The site on this Bacteroidales RNA polymerase sigma-70 factor posed a problem of mixed chemistry: a binder had to cover a helical surface rich in aromatic and aliphatic side chains while accommodating the charged and polar groups around it. All structures and binding effects described here were model predictions, and experiments might show otherwise.

Target sequence: MESWNFSKLYTEYYKRAFLFAKSYVRDEMAAEDIASDALIRLWDTLKQETVEHPLALLTFILRNQSLNYLKHEAIHQEAMEHISQKRIRDIHYRISSLEACNPEEIFSTEITEILRRTLASLPEQTRRIFIMSRYKQMSIKEISEQLHLAPKSVEYHITKSLKALRVALKDYLPIFYLLFYTHLHSH

Starting sequence of the 91-residue minibinder: MSKMLRELMALFSRISSSSGSSGSDSKFLEIALLFLMIMVSELDPDAQEEVFEKFKDDLKKARNGNEDDVWKFLRKVFKYVIRQIDRDRRR

In silico complex, binder last:
């Protein structure tokens, strides 16, 4: 905490934040607003908790803010009947470029892989029941009838799967909270 | 298994089925539901019932609605569940 004050934060990161935002939004005033707001959000987070990767968090905030600006601009431009299709395509190209650097997508891909590995490590019956419930959209009653198991036994296997997933995902909870609340502020 | 957890499983299954065609926001939504189910499963049975009674109308709207309704439900429920877990850790 004492190694960071707002002046030091601004000196260290503002130019990078501005150049990042400007490279995508092109509007200098919008880029200044995005950069300033992103640094304020980073500062508020640093005051409340330890952040292991401040530059990664800043980049995540900048990306989401720039995306929100571009998506709003795309809607506005598409509503104007006399605007150049070249400008609309250029905005969409910049949106696609930012979406390729998507921390939520990277996180979701990693969680999906952990899910796959955790389910593969479960006893066959437990894995089968979880897959039937999740991917086959079968009710507990339907699973119970098909597998000739008591409904309580089906529930046990689902609960066992969730407990295994809790253990496997425990270290990802803080990262998830950060991404979730950032997502909510961007939408 | 509690009513809350059954309803979350049903919502999770519906979102999982549709997310393959919707894009990256739908995948993150699916992951958020997974984390909620895990967190709710950690609560004792009385606390799980309290969460259900408090949010059952929001859950019904999410079950019958679009992705925006699901996000609104998640916003409310995560805020509450996180406070319950923090309270339990303090005693």
């Amino acid at each position: 905490m004492e190694s960071w004050n707002f002046s030091k934060l601004y000196t260290e990161y503002y130019k990078r934040a501005f150049l990042f935002a400007k490279s995508y939004v092109r509007d200098e005033m919008a880029a200044e607003d995005i950069a300033s707001d992103a640094l304020i959000r980073l500062w508020d987070t640093l005051k409340q908790e330890t952040v292991e990767h401040p530059l990664a968090l800043l980049t995540f905030i900048l990306r989401n803010q720039s995306l929100n600006y571009l998506k709003h601009e795309a809607i506005h431009q598409e509503a104007m009947e006399h605007i150049s299709q070249k400008r609309i395509r250029d905005i969409h190209y910049r949106i696609s470029s930012l979406e390729a650097c998507n921390p939520e997508e990277i996180f979701s891909t990693e969680i999906t892989e952990i899910l796959r590995r955790t389910l593969a490590s479960l006893p066959e019956q437990t894995r089968r029941i979880f897959i039937m419930s999740r991917y086959k959209q079968m009710s507990i009653k339907e699973i119970s009838e098909q597998l000739h198991l008591a409904p309580k036994s089906v529930e046990y296997h689902i609960t066992k799967s969730l407990k295994a997933l809790r253990v496997a995902l425990k270290d990802y909870l803080p990262i998830f909270y950060l991404l979730f609340y950032t997502h909510l502020h961007s939408h | 298994m509690s009513k809350m957890l059954r309803e979350l499983m049903a919502l999770f299954s519906r979102i999982s089925s549709s997310s393959g065609s919707s894009g990256s926001d739908s995948k993150f939504l699916e992951i958020a539901l997974l984390f909620l189910m895990i967190m709710v499963s950690e609560l004792d049975p009385d606390a799980q019932e309290e969460v259900f009674e408090k949010f059952k109308d929001d859950l019904k709207k999410a079950r019958n609605g679009n992705e925006d309704d699901v996000w609104k439900f998640l916003r409310k429920v995560f805020k509450y569940v996180i406070r319950q877990i923090d309270r339990d850790r303090r005693r």

Initially, binder helix 2 lay across the target's F107, I111, L173 and F176, helix 4 covered F180, and helix 1 ran past R134 and Q137. A script made each set of replacements in the parent sequence, meaning the best one up to that point. Below, numbered residues belong to the target unless marked as the binder's, and "position" always refers to the binder.

With I to F at position 31, L to E at position 34 and E to K at position 42, the binder's hold on the target was predicted to loosen greatly. No reliable complex emerged. In the parent, binder I31 had rested on S108 and I111, and binder E42 had formed a salt bridge with R166. Lysine may have repelled that arginine, while glutamate at position 34 would have brought charge near the nonpolar I111, L165 and L169.

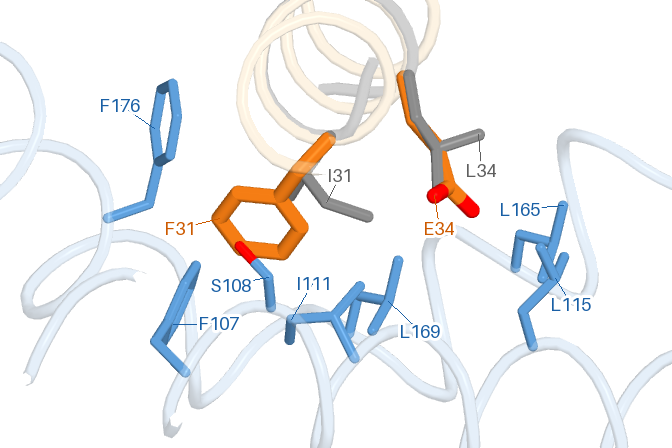
I to F at position 31 and L to E at position 34, overlaid on the parent's pose near target I111, L165 and L169, with old side chains gray, new ones orange and target residues blue. In every panel, a dashed line is a polar contact in that particular model; the discussion ignores those that don't recur across predictions.

Binding after K to Q at position 27, M to Q at position 39 and I to R at position 82 was predicted to be stronger. Binder Q27 kept the contact with S108 and added a hydrogen bond to T112. Binder Q39 hydrogen-bonded to Y177 and reached L173, while binder R82 lay against Y177 as isoleucine had. Amides paired with target hydroxyls plausibly helped, although no replacement was tested alone. This design became the parent sequence.

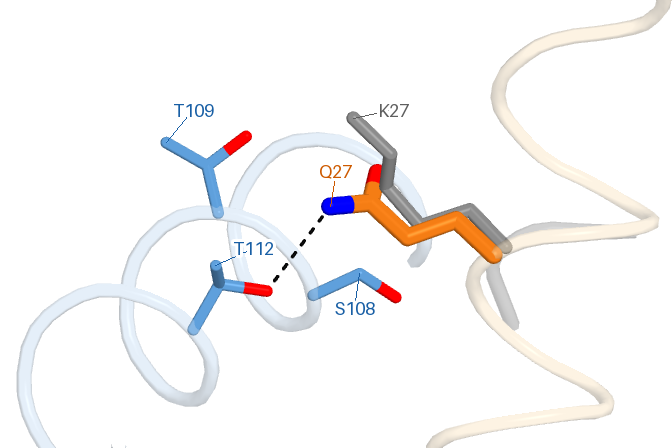
K to Q at position 27, with target S108, T109 and T112.

Replacing S to A at position 13, S to P at position 24 and A to S at position 32 had essentially no effect on predicted binding, and the parent was kept. Binder A13 still met Q137, binder P24 settled against E105, and binder S32 remained on F176 and F180. These exchanges among small residues left the contacts largely intact.

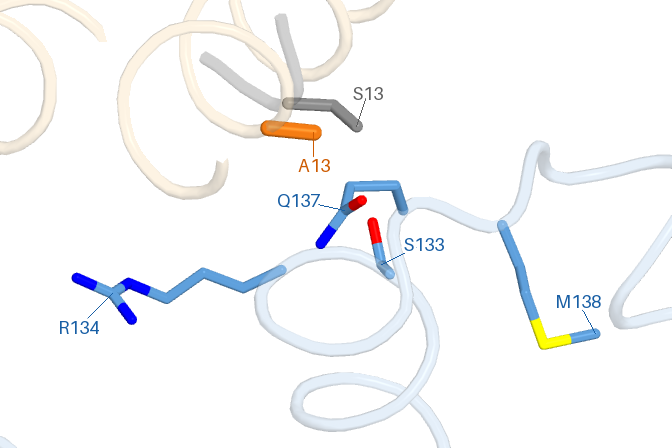
S to A at position 13, with target S133, R134 and Q137.

Given M to V at position 9, S to D at position 13, F to N at position 28 and R to K at position 82, the modelled hold loosened sharply. Binder F28 had spanned E104, F107, F176, L179, F180 and H183, whereas asparagine retained only F180. Binder V9 and K82 drew back from I158 and Y177, respectively, and binder D13 traded its Q137 contact for a hydrogen bond to S133. Loss of the broad aromatic contact seemed the likeliest cause.

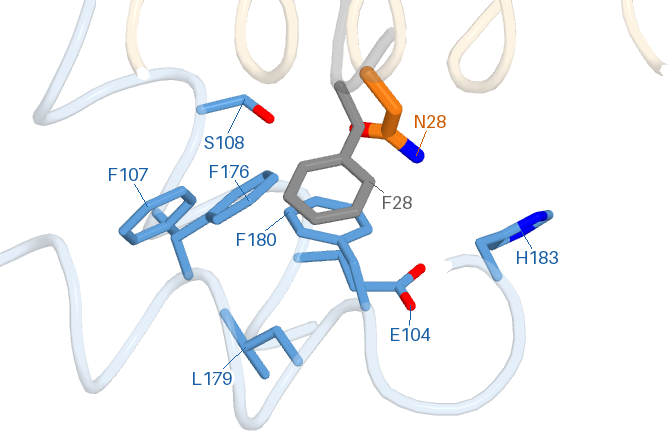
F to N at position 28, with target F107, F176, L179, F180 and H183.

Binding after S to H at position 16, S to R at position 17, L to R at position 74 and F to D at position 78 was computed to be far weaker, with no dependable binding pose. Binder L74 had covered F180, and binder F78 had covered F176, Y177 and F180. Burying charged groups against these rings would probably have been costly, though the helix 1 changes could not be assessed separately.

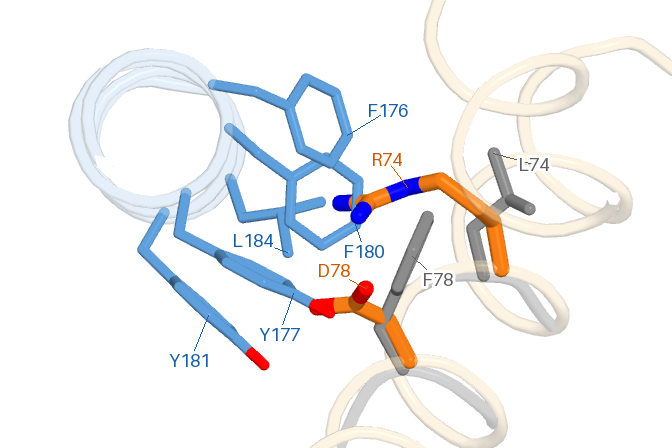
F to D at position 78 and L to R at position 74, overlaid on the parent's pose near target F176, Y177 and F180.

Together, Q to S at position 27, A to I at position 32, E to Q at position 42 and L to A at position 74 greatly weakened predicted binding. Binder S27 lost the T112 hydrogen bond and scarcely reached S108. The other new residues kept their partners, but binder F35 lost Y172 and binder Q39 no longer lay against Y177. More bulk at position 32 and less at position 74 may have altered the fit around F180, but the contacts did not establish a cause.

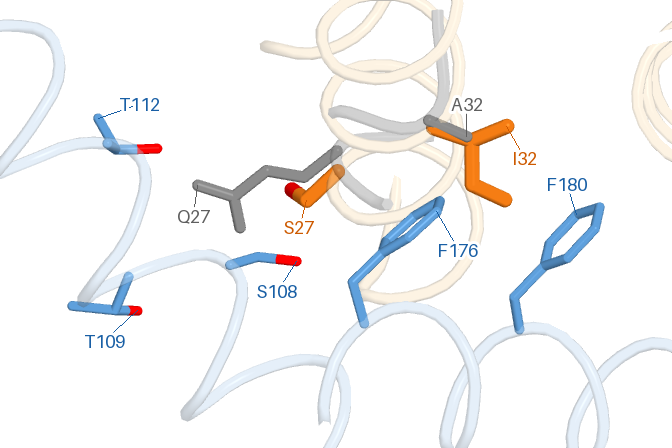
A to I at position 32 and Q to S at position 27, with target F176, F180, S108 and T112.

With F to A at position 12, A to V at position 32, F to M at position 78 and K to L at position 79, the hold was expected to tighten. Binder A12 stayed against R134 and gained a backbone hydrogen bond to it, while binder M9 and S16 also engaged that arginine. Binder V32 and M78 preserved the contacts with the target's aromatic patch, and binder L79 remained at the fringe of Y181. Removing the ring at position 12 may have let helix 1 sit closer, although the replacements shared the credit. Despite losing the T112 hydrogen bond, this design became the parent sequence.

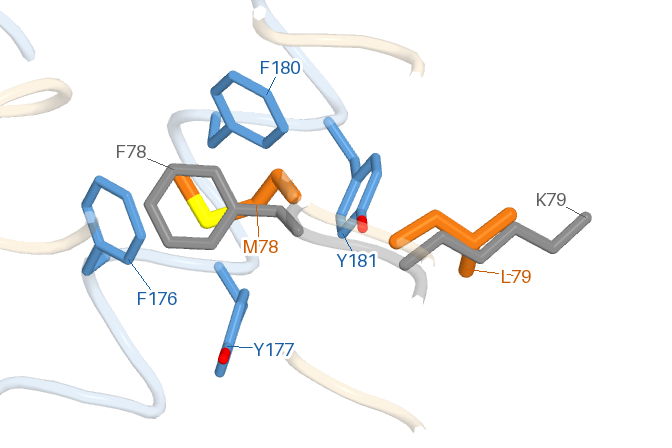
F to M at position 78 and K to L at position 79, with target F176, Y177, F180 and Y181.

Binding after Q to A at position 39, E to M at position 42 and L to Y at position 74 was predicted to be much weaker. Binder A39 lost the Y177 hydrogen bond and found no lasting partner, and binder M42 touched R166 and L173 without a salt bridge. Binder Y74 stayed on F180 and hydrogen-bonded to the F176 backbone, but its bulk may have shifted the binder, which lost contacts with S108, R134 and H183 elsewhere.

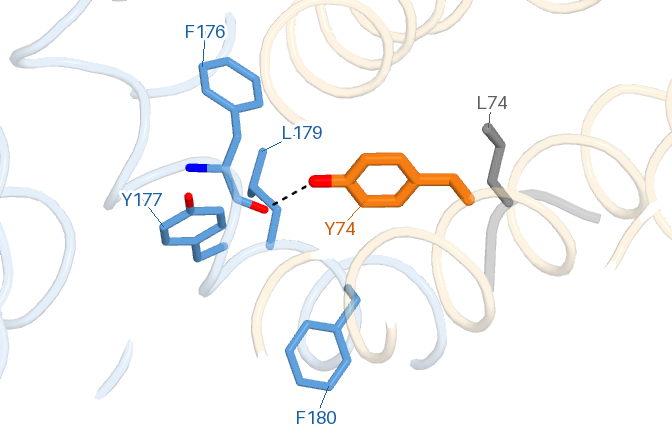
L to Y at position 74, with target F176, Y177 and F180.

The combination of S to R at position 17, Q to K at position 27 and R to E at position 82 left modelled binding about the same and was not carried forward. Binder R17 kept the hydrogen bond to Q137, binder K27 added one to T109, and binder E82 added one to Y181 while staying on Y177. The tolerated charge reversal suggested that position 82 did not need a positive charge.

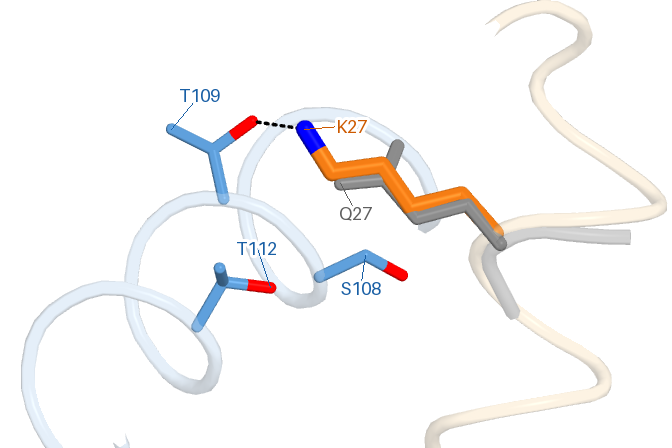
Q to K at position 27, with target S108, T109 and T112.

Given M to S at position 1, R to Q at position 14 and L to Y at position 79, the predicted hold was little changed, and the parent stood. Binder S1 gave up methionine's packing on E155 and I158 and its backbone hydrogen bond to E155, a loss perhaps offset by a salt bridge from binder R6 to E155. The other replacements only grazed Q137 and Y181, as their predecessors had.

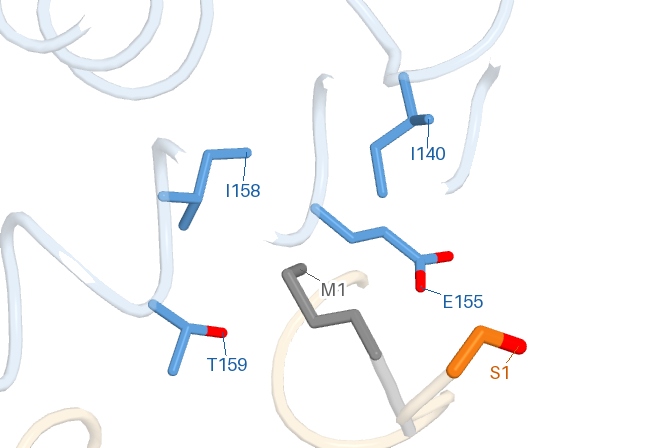
M to S at position 1, with target I140, E155 and I158.

Binding after E to M at position 42, L to I at position 79 and R to K at position 82 was computed to be about equal to that of the parent, which was retained. Binder I79 stayed peripheral and binder K82 remained on Y177. Binder M42 lay along R166 without pairing charges, so the salt bridge appeared dispensable. The earlier loss with this methionine therefore more probably involved positions 39 or 74.

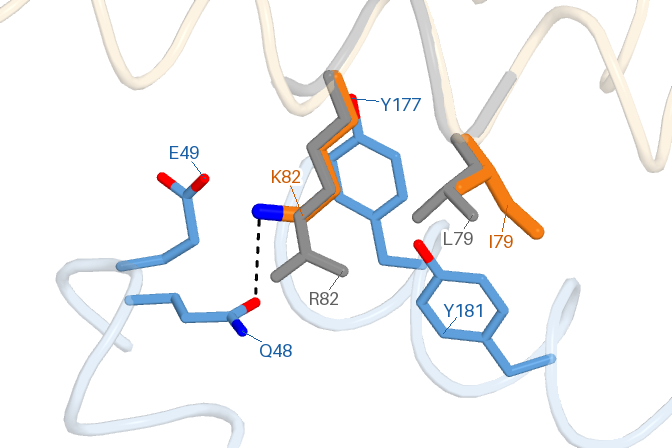
R to K at position 82 and L to I at position 79, with target Y177 and Y181.

Replacing F to Y at position 28, F to G at position 35, M to Q at position 37 and R to Y at position 75 severely weakened predicted binding. Binder F35 had nestled among F107, I111, L169, Y172, L173 and F176, and glycine presumably left that hollow empty. Binder Y28 hydrogen-bonded to the L179 backbone but lost F107 and F180. New contacts from binder Q37 to R134 and binder Y75 to F180 did not compensate.

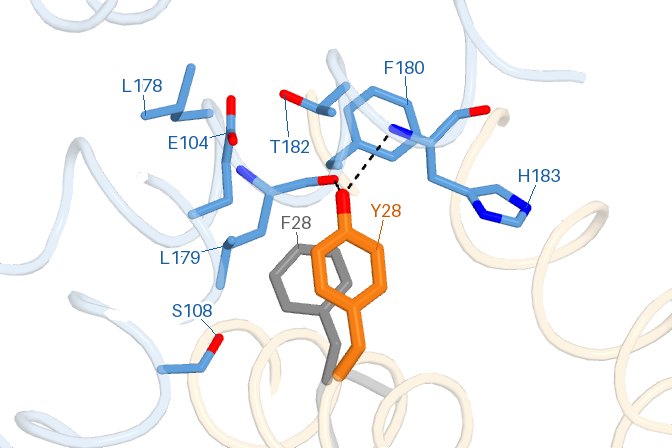
F to Y at position 28, with target E104, L179, F180 and H183.

With L to A at position 34, E to N at position 42 and L to F at position 74, the modelled hold loosened drastically, and no credible complex was obtained. Asparagine could not form the R166 salt bridge, but neither had the tolerated methionine. Phenylalanine may have crowded F180. Binder L34 had only brushed the target, so any cost of shortening it was not evident from the contacts.

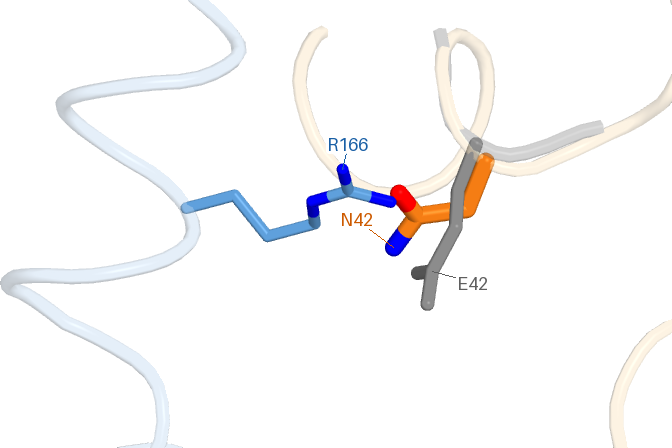
E to N at position 42, overlaid on the parent's pose near target R166.

Binding after A to T at position 12, F to Q at position 28, I to M at position 31 and Q to K at position 39 was expected to be far weaker. Binder T12 lost its backbone hydrogen bond to R134, and neighboring helix 1 contacts with that residue also vanished. Binder Q28 merely skimmed the surface that phenylalanine had covered, binder M31 moved from F107 and S108 toward L115 and F176, and binder K39 exchanged the Y177 hydrogen bond for contact with L173. Several anchors thus appeared to slip together.

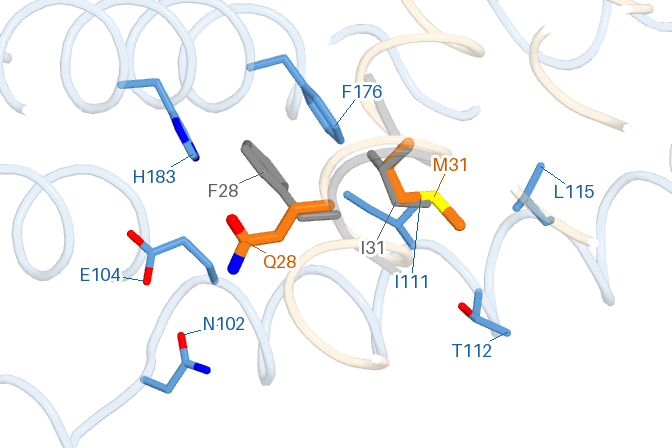
F to Q at position 28 and I to M at position 31, with target E104, I111, L115, F176 and H183.

Together, R to I at position 6, F to H at position 28, L to Y at position 34 and M to V at position 78 greatly weakened computed binding. Binder I6 and V78 kept their partners. Binder Y34 reached L115, F130 and L165 and hydrogen-bonded to R134 and Y135, but binder H28 replaced phenylalanine's extensive packing with a hydrogen bond to S108. Added polar contacts apparently could not make up for the lost nonpolar coverage.

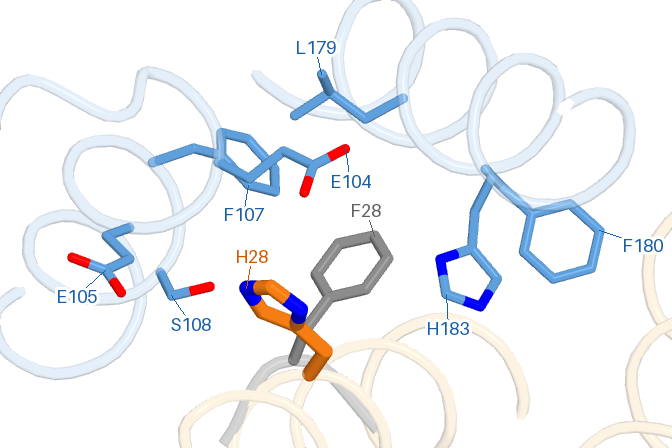
F to H at position 28, with target F107, S108, L179, F180 and H183.

Given M to L at position 9, S to K at position 17, Q to K at position 27 and L to I at position 74, the predicted hold stayed about the same, and the parent was kept. Binder L9 stayed on R134 while exchanging S133 for I158, binder K17 retained the Q137 hydrogen bond, and binder K27 drifted from S108. Binder I74 still covered F180, consistent with a preference there for leucine-sized aliphatic residues.

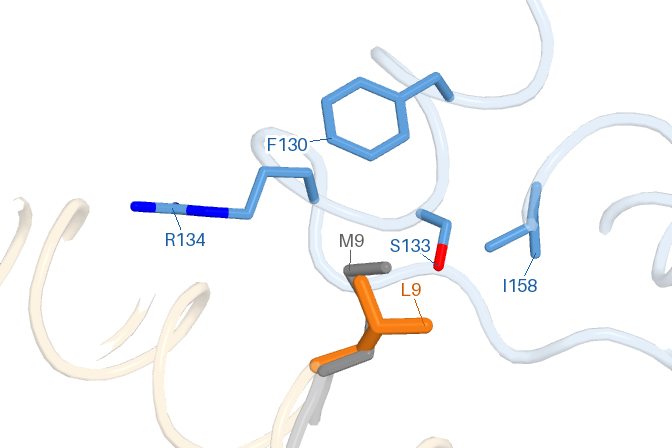
M to L at position 9, with target S133, R134 and I158.

The best design overall was the seventh, with a confidently modelled interface and predicted binding far stronger than at the start. It carried binder Q27, Q39 and R82 from the second design, together with its own A12, V32, M78 and L79.

Final sequence: MSKMLRELMALASRISSSSGSSGSDSQFLEIVLLFLMIQVSELDPDAQEEVFEKFKDDLKKARNGNEDDVWKFLRKVMLYVRRQIDRDRRR

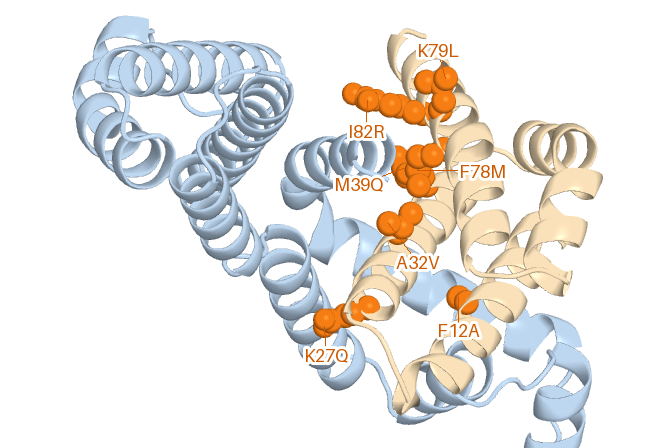
The final complex, with the target pale blue, the binder pale orange and side chains that differ from the start as orange spheres.

The predictions favored a nonpolar core, with the caveat that every replacement was made alongside others. Phenylalanines at positions 28 and 35 carried the broadest contacts, flanking isoleucine at position 31 over the target's F107 and I111. The patch formed by F176, Y177 and F180 was best served by a small residue or valine at position 32, leucine or isoleucine at position 74, and methionine or phenylalanine at position 78. Around this core, the models favored glutamine at position 39 for the Y177 hydroxyl, alanine at position 12 beside R134, glutamate or methionine at position 42 along R166, and leucine at position 34. Positions 1, 17, 27, 79 and 82 accepted varied chemistry. The predictions argued against polar groups at position 28, an empty hollow at position 35, charge at positions 34, 74 or 78, and markedly larger or smaller side chains at position 74, even where a new hydrogen bond formed.